Student: The target is a Serratia membrane lipoprotein lipid attachment site-containing protein, with this sequence: MRKIILAIVATAIFSGCTTGQLENQKPIFSSHSNKSPEKYTKCLAPKWQDINSTASVIETENGFRITTQGLGALSMATIEPDGAGGSNVNVYAVSRGFNNLWERDAKGCL

The starting antibody Fv, numbered sequentially along each chain, is: VH: QVQLLESGAVLARPGTSVKISCKASGFTFTNYSFHWVKQRPGQGLEWIGGNDPFDGETMYDPKFQGRVTITADTSTSTVFMELSSLRSEDTAVYYCARGFNGIVDYWGQGTLVTVSS VL: DIQMTQSPSSLSASVGDRVTITCKASQDVGVDLSWYQQKPEKAPKSLIYYAKYLMDGVPSRFSGSGSGTDYTLTISSLQPEDFATYYCLQTEFNSYTFGGGTKVEIK

Predicted starting complex, target first:
Amino acid sequence: MRKIILAIVATAIFSGCTTGQLENQKPIFSSHSNKSPEKYTKCLAPKWQDINSTASVIETENGFRITTQGLGALSMATIEPDGAGGSNVNVYAVSRGFNNLWERDAKGCL
Amino acid sequence: QVQLLESGAVLARPGTSVKISCKASGFTFTNYSFHWVKQRPGQGLEWIGGNDPFDGETMYDPKFQGRVTITADTSTSTVFMELSSLRSEDTAVYYCARGFNGIVDYWGQGTLVTVSS
Amino acid sequence: DIQMTQSPSSLSASVGDRVTITCKASQDVGVDLSWYQQKPEKAPKSLIYYAKYLMDGVPSRFSGSGSGTDYTLTISSLQPEDFATYYCLQTEFNSYTFGGGTKVEIK
């Protein structure tokens, strides 16, 4: 099973100074989806890539993670199984202001 | 190519209204918010308000609330600002700007509004 | 509701000088602080977003720093094209606020 091919490049980019800071913050968006983690991720990842072309997907043991980067992490989503075929979705971002596109796209994929 | 093209200069009388426009091209209109910014001659920048065309959410600085209306027309990719009960201190250049996620990245060329007695 | 106090309001400097401009917010604005350059009769140009990230095409002599309520724009070696007015903007809340501006003039 080959699940971590992109992790080396993503880790070098995302192991910078801000990924841990985002994970320690309260999510800007938390919700449930009836979509499986894979189906939800297939919806959200292209939408985030349209906002910022650095959007990348890492498959983890607990589901999927989507991140975007500037000089550090700008946004992150965790998409994990809910135990019933759906997903628990959490979104983190450095900005919380008006017109938050990370959150809007996450809502649109539920 | 991202472009914000504002309407032409306006000469108005005190007590009247003005409506100016900002036409967007080169990007998906509903993915961004649009903001209006006032600059009086020789003065600083002042945020008036913003509109998100996706859901119509609109925010105003309290200083302008009640006199300003910001709207968007998704069919023409155009944002409008209407300012009523014009006064001499409304003489300014009015910029439209594009934003998302707390970032304001592109600006229109500015519209001069002159209010003369 | 939120106030942005920008300092100084003006300064005179020579080419090659290190220039420092500050913004102080009345409340914590986190990373939602940006910097703009404006030349006479031109629209503002975006320089820095999220306190410290340079917009594409902005020279590396520009840098931003700070968090919470205290933010700084630095020009490490002033160039002739850098004589302009500089503004900070907070975008953390649903009412955006510009600083008062800093005019950088040739000495």
């Amino acid at each position: 099973m080959r699940k971590i091919i992109l992790a080396i490049v993503a880790t070098a980019i995302f192991s910078g100074c801000t990924t841990g800071q985002l994970e320690n913050q309260k999510p800007i968006f938390s919700s449930h989806s009836n979509k499986s983690p894979e189906k939800y991720t297939k919806c959200l990842a292209p939408k985030w890539q349209d906002i910022n072309s650095t959007a990348s997907v890492i498959e983890t043991e607990n589901g999927f993670r989507i991140t975007t980067q500037g000089l550090g992490a700008l946004s992150m989503a965790t998409i994990e199984p809910d135990g019933a075929g759906g997903s628990n979705v959490n979104v983190y971002a450095v900005s919380r202001g008006f017109n938050n596109l990370w959150e809007r796209d996450a809502k649109g994929c539920l | 190519q991202v472009q914000l093209l504002e309407s032409g200069a306006v000469l108005a009388r005190p007590g009247t209204s003005v409506k100016i426009s900002c036409k967007a091209s080169g990007f998906t209109f509903t993915n961004y918010s649009f903001h209006w910014v006032k600059q009086r001659p020789g003065q600083g920048l002042e945020w008036i308000g913003g509109n998100d065309p996706f859901d119509g959410e609109t925010m105003y600085d309290p200083k302008f609330q009640g006199r300003v209306t910001i709207t968007a027309d998704t069919s023409t990719s155009t944002v409008f600002m209407e300012l009523s009960s014009l006064r001499s201190e409304d003489t300014a250049v009015y910029y439209c700007a594009r934003g998302f996620n707390g970032i304001v990245d592109y600006w229109g060329q500015g519209t001069l509004v002159t209010v003369s007695s | 509701d939120i106030q942005m106090t920008q300092s100084p309001s003006s300064l005179s400097a020579s080419v090659g000088d290190r220039v420092t401009i500050t913004c102080k917010a009345s409340q914590d604005v986190g990373v939602d602080l940006s910097w703009y350059q404006q030349k006479p009769e031109k629209a503002p140009k975006s320089l820095i977003y999220y306190a410290k990230y340079l917009m594409d095409g902005v020279p590396s002599r520009f840098s931003g720093s700070g968090s919470g309520t205290d933010y700084t724009l630095t020009i490490s070696s002033l160039q002739p094209e850098d004589f302009a007015t500089y503004y900070c903007l907070q975008t953390e809340f649903n009412s955006y606020t510009f600083g008062g501006g800093t005019k950088v003039e040739i000495k």

Where do they meet?

Tutor: Mainly along the target's Val94 to Arg104, a loop running into a helix. Heavy residues surround Phe98, Asn99, Leu101 and Arg104, while light residues reach Leu71, Val94, Ser95 and Phe98. All structures and binding outcomes here are computed, and none has been tested experimentally.

Student: Light Tyr96 rests against target Phe98. What does Y96H do?

Tutor: Predicted binding is unchanged. Histidine only grazes Phe98, so this contact seems dispensable. We keep the starting design.

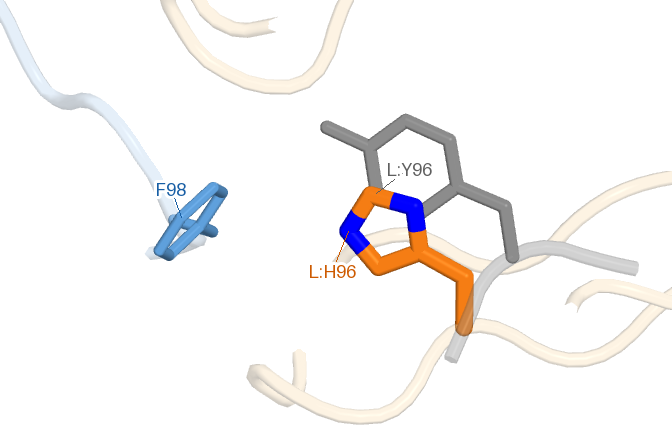
Light Y96H beside Phe98, with old side chains gray, new ones orange and target residues blue. These views use one predicted model apiece and draw its polar contacts as dashes; the text follows the consensus of the predictions, so the two can differ.

Student: Heavy Asn31 brushes target Asn99, Leu101 and Arg104. What about N31S?

Tutor: Predicted binding is reduced, and the complex has no reliable placement. Such faint contacts don't explain the loss.

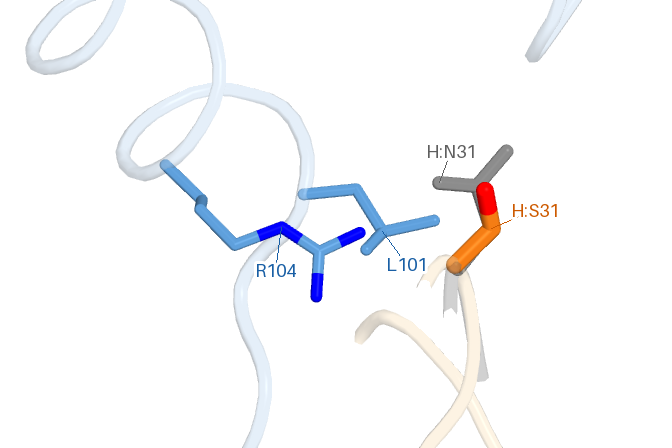
Heavy N31S near target Leu101 and Arg104.

Student: Next come heavy S33Y and N101Y with light Y53L. Ser33 touches target Phe98 and Asn99, Asn101 hydrogen-bonds to Ser95, Asn99 and Leu101, and Tyr53 meets Leu71.

Tutor: The combination is computed to be unfavorable, with an uncertain pose. Tyrosines may crowd the target loop, but no substitution is isolated.

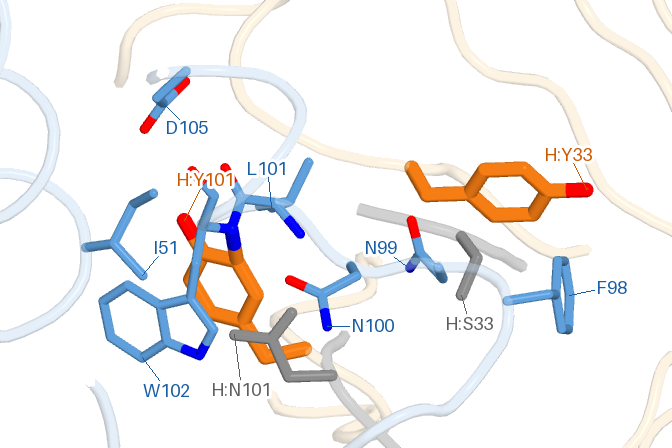
Heavy N101Y and S33Y around target Phe98, Asn99 and Leu101.

Student: Heavy Phe54 lies against target Arg104. And F54Y?

Tutor: It leaves predicted binding unchanged and isn't kept. Tyrosine holds the same contact, suggesting either ring suits arginine's flat guanidinium group.

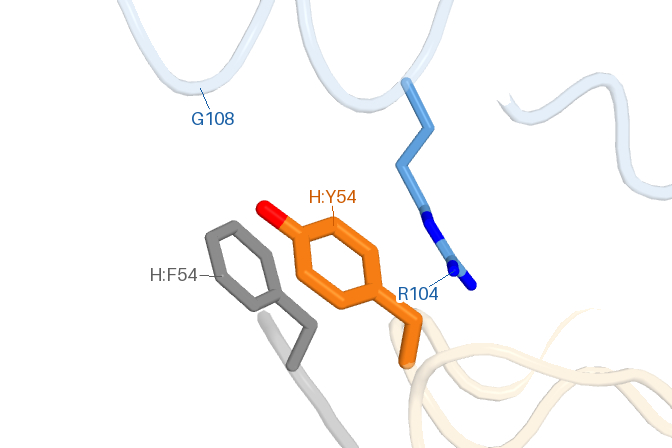
Heavy F54Y with target Arg104 and Gly108.

Student: What about heavy N31D and E57Y? Asn31 skims the target near Arg104, and Glu57 touches Phe98.

Tutor: Predicted binding is reduced, without a dependable pose. Both replacements of Asn31 accompany losses, though Tyr57 could be responsible here.

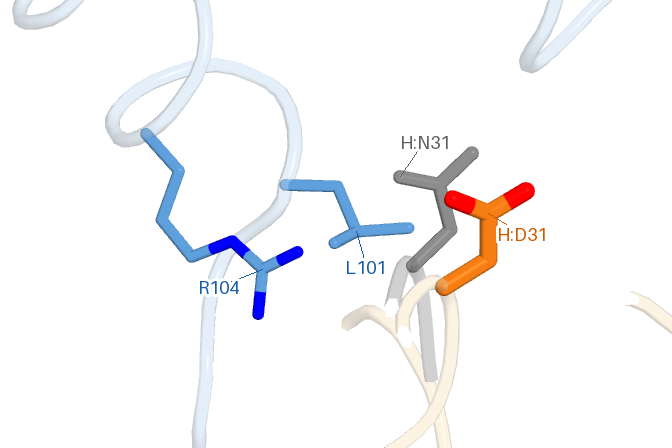
Heavy N31D near target Leu101 and Arg104.

Student: Now heavy D52L with light D32N and Y50R. Asp52 touches target Phe98, hydrogen-bonds to Asn99 and forms a salt bridge with Arg104. Asp32 and Tyr50 contact Ser95.

Tutor: These are computed to be unfavorable, leaving the pose unresolved. Leucine cannot supply aspartate's polar bonds, which is one possible cause.

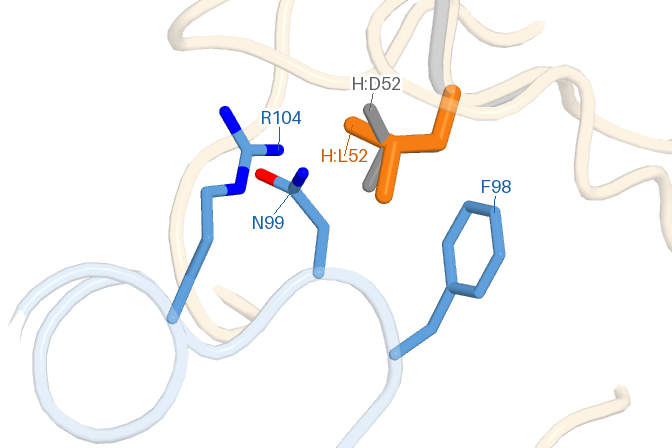
Heavy D52L laid onto the earlier pose, with target Phe98, Asn99 and Arg104.

Student: How about light K52Y, Y53F and E92R? Lys52 grazes target Leu71, Tyr53 rests on it, and Glu92 brushes Arg96 and Gly97.

Tutor: Predicted binding is improved, making this the best design so far. Neither new ring holds a steady contact. Arg92 hydrogen-bonds to Val94's backbone and lies against Arg96 despite their like charges. Its reach may help, but the credit can't be divided.

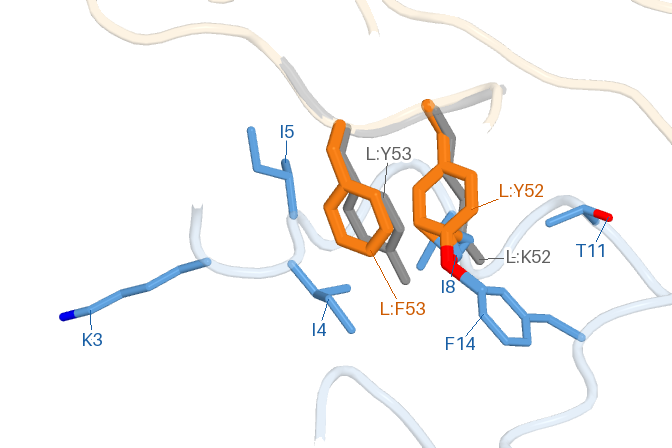
Light Y53F and K52Y, with the old binder laid onto the new pose, near target Ile8, Thr11 and Phe14.

Student: From there, light D32A, Y50E and Y96K? Asp32 hydrogen-bonds to target Ser95 and Arg96's backbone, Tyr50 touches Ser95, and Tyr96 skims Phe98.

Tutor: Predicted binding is greatly reduced, and no trustworthy pose emerges. Trading rings for charges beside the loop may be costly.

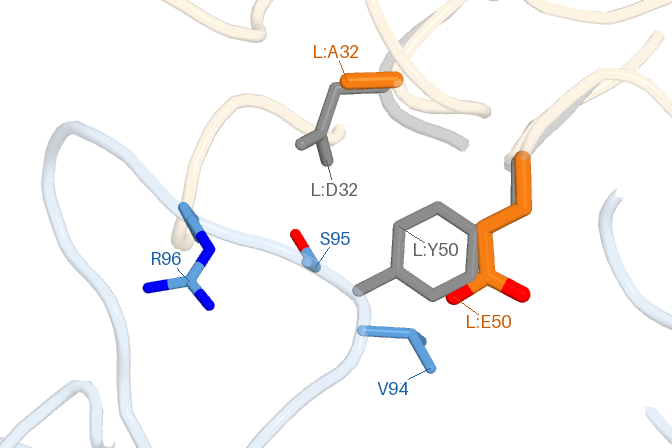
Light D32A and Y50E laid onto the earlier pose, with target Val94, Ser95 and Arg96.

Student: And heavy S33R and F100M with light R92S? Ser33 adjoins target Phe98 and Asn99, Phe100 meets Leu101, and Arg92 engages Val94 and Arg96.

Tutor: The set is computed to be strongly unfavorable, with the placement in doubt. Arginine may be too bulky at 33, and serine too short at 92.

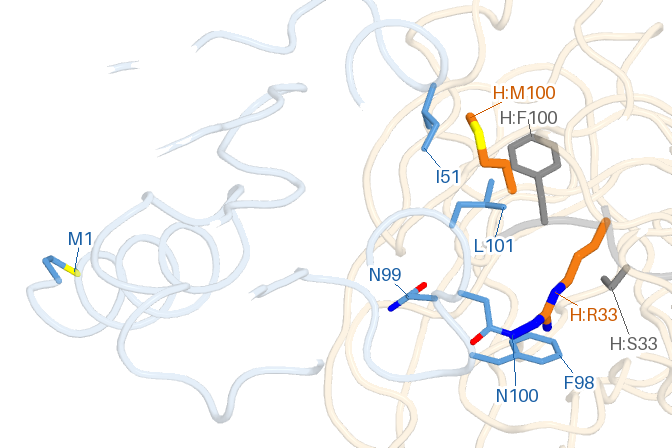
Heavy S33R and F100M around target Phe98, Asn99 and Leu101.

Student: Heavy Gly99 has only faint contact with target Asn99. What does G99Q do?

Tutor: Predicted binding is unchanged, so glycine stays. Glutamine hydrogen-bonds to Phe98's backbone, but heavy Ser33 loses its backbone bond to Asn99, perhaps an even trade.

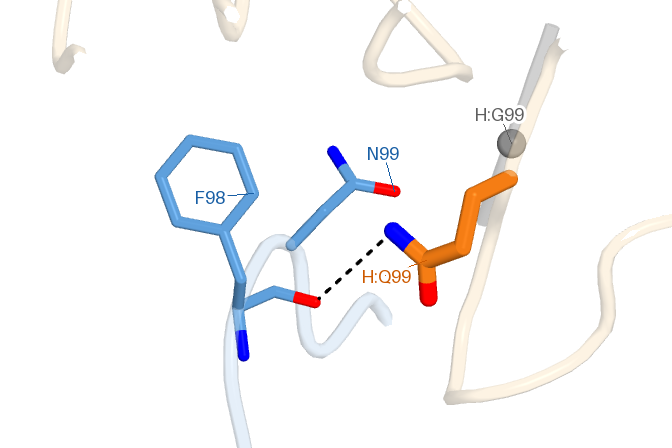
Heavy G99Q with target Phe98 and Asn99.

Student: Then heavy S33A and F100R, where serine touches target Phe98 and Asn99, and phenylalanine touches Leu101?

Tutor: The pair is computed to be favorable and is carried forward. Both keep those neighbors, arginine presumably using its hydrocarbon stem. The pose shifts and light Tyr96 settles against Phe98, while heavy residues 31 and 33 lose hydrogen bonds. These contacts don't clearly explain the gain.

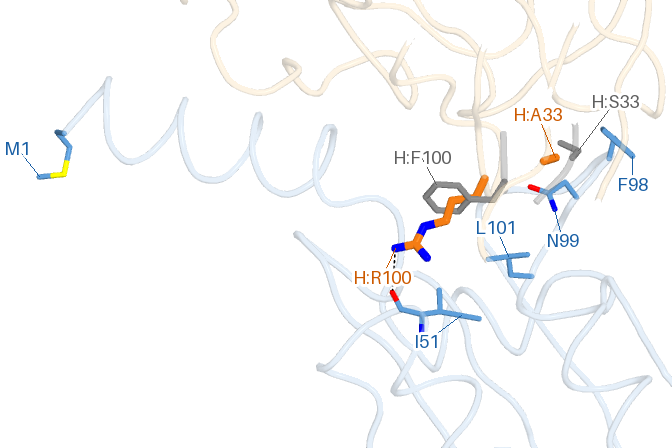
Heavy S33A and F100R around target Phe98, Asn99 and Leu101.

Student: Light Gly30 has no stable contact, and Asn94 grazes target Gly97 and Phe98. What about G30D with N94D?

Tutor: Predicted binding is sharply reduced. Both aspartates only skim the target, and in a shifted pose light Val31 leaves Val94 and Ser95. Replacing the flexible glycine might distort its loop.

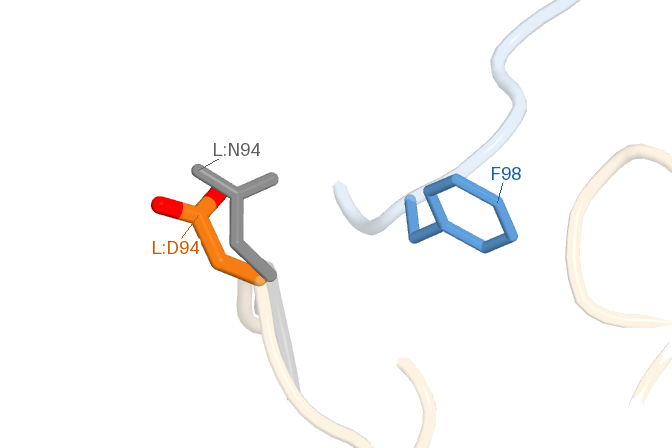
Light N94D beside target Phe98, with the old binder laid onto the new pose.

Student: Heavy Met59 leans on target Phe98. And M59A?

Tutor: This alone improves predicted binding, and it is kept. Alanine still touches Phe98, though heavy Ala33 no longer does. Light Phe93 gains a backbone hydrogen bond with Phe98, and heavy Asp55 reaches Arg104. A smaller side chain probably lets the loop seat better.

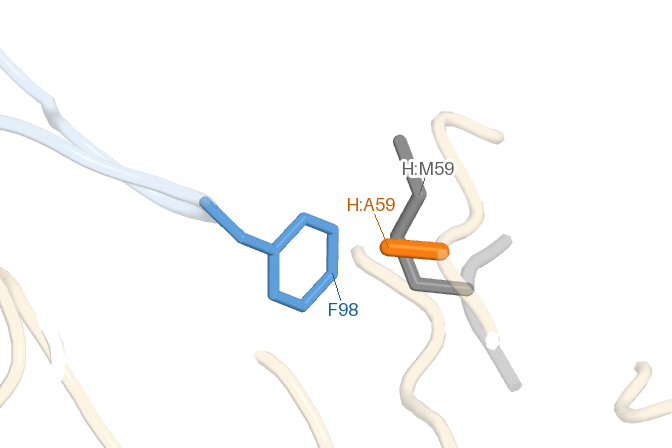
Heavy M59A beside target Phe98.

Student: Next, heavy F54Y with light D32I and Y52N. Phe54 meets target Arg104, Asp32 contacts Ser95 and Arg96's backbone, and Tyr52 now touches Phe14.

Tutor: Predicted binding is improved, giving a new best design so far. The pose shifts: Tyr54 stays on Arg104, Ile32 meets Val94, Asn52 meets Leu71, and heavy Arg100 hydrogen-bonds to Asp50's backbone. Isoleucine against valine is a plausible hydrophobic gain. F54Y alone was neutral earlier, hinting at the light substitutions.

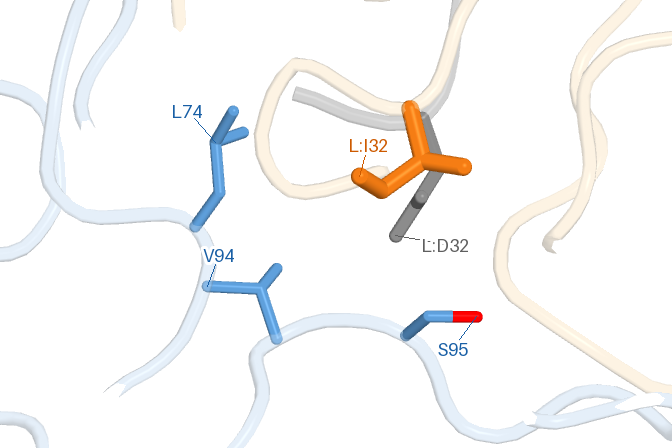
Light D32I near target Leu74, Val94 and Ser95, with the old binder laid onto the new pose.

Student: What about heavy A33S and Y54F with light N52K? Ala33 touches target Phe98 and Asn99, Tyr54 Arg104, and Asn52 Leu71.

Tutor: Together they are computed to be strongly unfavorable. Those contacts persist, except between position 33 and Asn99. Heavy Arg100 and Asn101 lose hydrogen bonds to Asp50 and Asn99, and light Phe53 leaves Thr54. Lysine may disturb that edge, though it isn't isolated.

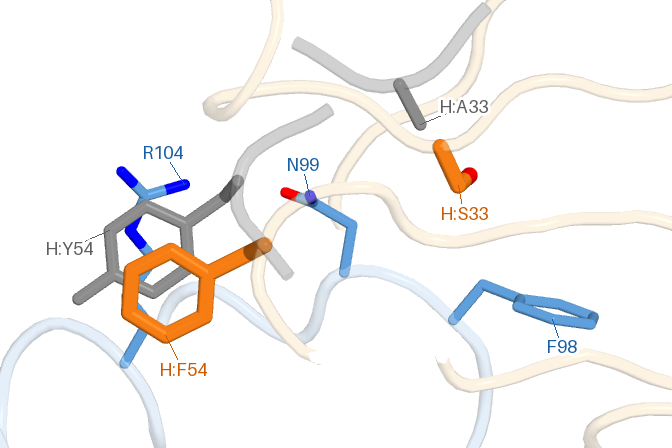
Heavy A33S and Y54F with target Phe98, Asn99 and Arg104.

Student: And heavy T30N and N101L with light Y49K? Thr30's backbone bonds to target Arg104. Asn101 touches Ile51, Leu101 and Trp102 and hydrogen-bonds to Asn99 and Leu101. Framework Tyr49 grazes Asn52.

Tutor: Predicted binding is much reduced. Asn30 keeps the backbone bond, but Lys49 makes no lasting contact. The new leucine touches Asn100, Leu101 and Trp102 without hydrogen bonding, so lost polar anchoring may contribute.

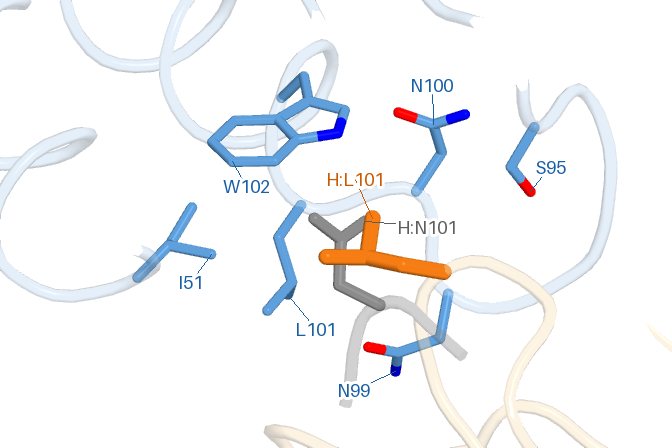
Heavy N101L among target Asn99, Asn100, Leu101 and Trp102.

Student: How about heavy A33S and N101S with light N94D? Ala33 and Asn101 have those same contacts, while Asn94 now touches target Gly97 and hydrogen-bonds to Phe98's backbone.

Tutor: Predicted binding is unchanged, and none is kept. Ser33 touches Phe98, Asp94 preserves asparagine's contacts, and Ser101 still hydrogen-bonds to the Asn99 and Leu101 backbone. Position 101 apparently needs polarity more than bulk. The earlier losses involving A33S and N94D may therefore reflect their companions, although the surroundings differ.

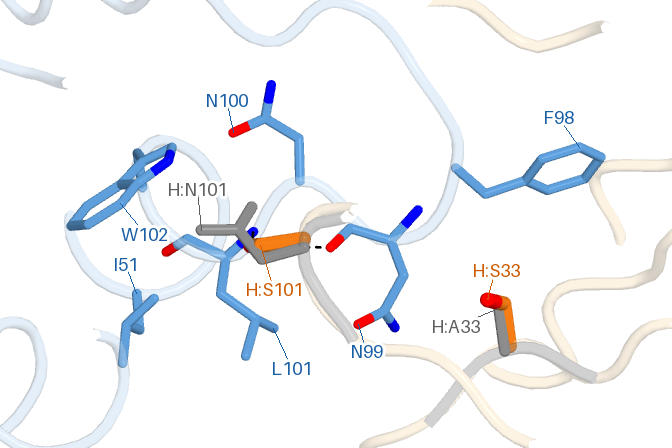
Heavy N101S and A33S around target Phe98, Asn99 and Leu101.

Student: Light Tyr49 just brushes target Asn52. What does Y49N do?

Tutor: It is computed to be unfavorable. Asparagine holds no steady contact, and heavy Arg100 and Asn101 lose hydrogen bonds to Asp50 and Asn99. The ring may brace that heavy loop, which also fits the Y49K design.

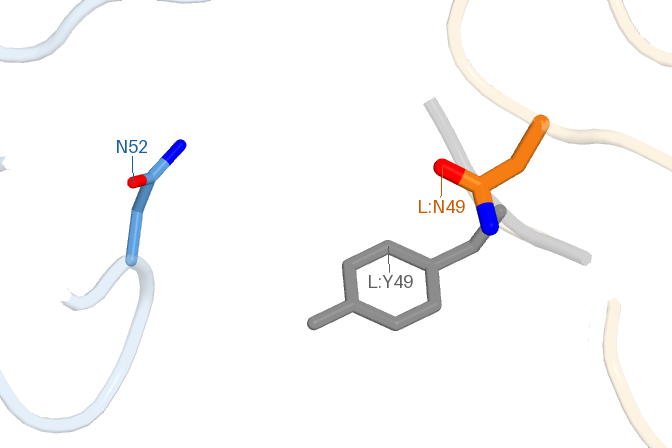
Light Y49N near target Asn52.

Student: Which design is best overall?

Tutor: The one with heavy S33A, F54Y, M59A and F100R plus light D32I, K52N, Y53F and E92R. Its predicted binding is greatly improved over the start, with a confidently modelled interface: VH: QVQLLESGAVLARPGTSVKISCKASGFTFTNYAFHWVKQRPGQGLEWIGGNDPYDGETAYDPKFQGRVTITADTSTSTVFMELSSLRSEDTAVYYCARGRNGIVDYWGQGTLVTVSS VL: DIQMTQSPSSLSASVGDRVTITCKASQDVGVILSWYQQKPEKAPKSLIYYANFLMDGVPSRFSGSGSGTDYTLTISSLQPEDFATYYCLQTRFNSYTFGGGTKVEIK

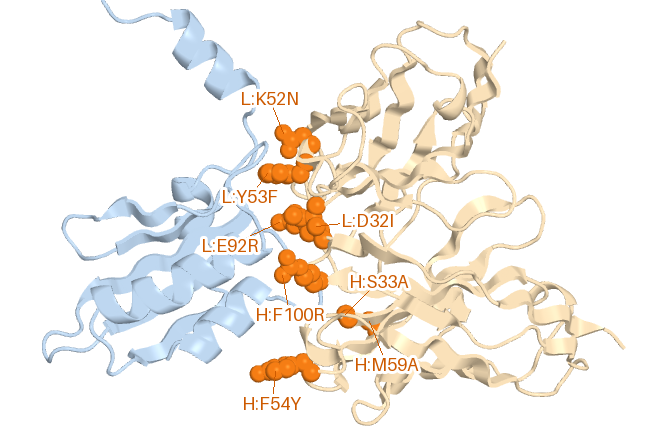
The final complex, with the target pale blue, the binder pale orange and changed side chains as orange spheres.

Student: So what does this target want?

Tutor: The predictions favor room around its Phe98, with alanines at heavy 33 and 59, and hydrogen bonds to its Asn99 from heavy Asp52 and a compact polar residue at heavy 101. Its Arg104 takes a ring at heavy 54 and hydrogen bonds from heavy Thr30 and Asn31. Heavy Arg100 forms a salt bridge with its Asp50. On the light chain, Ile32 covers its Val94, Arg92 and Asn94 grip the loop's backbone, and Tyr50, Asn52 and Phe53 meet its Leu74, Leu71 and Thr54.

The predictions disfavor replacing heavy Asn31 or light Tyr49, despite their modest contacts. Evidence from combined substitutions is weaker, but warns against bulk at heavy 33, large hydrophobic residues at heavy 101, leucine at heavy 52, and charges at light 30, 50 or 52.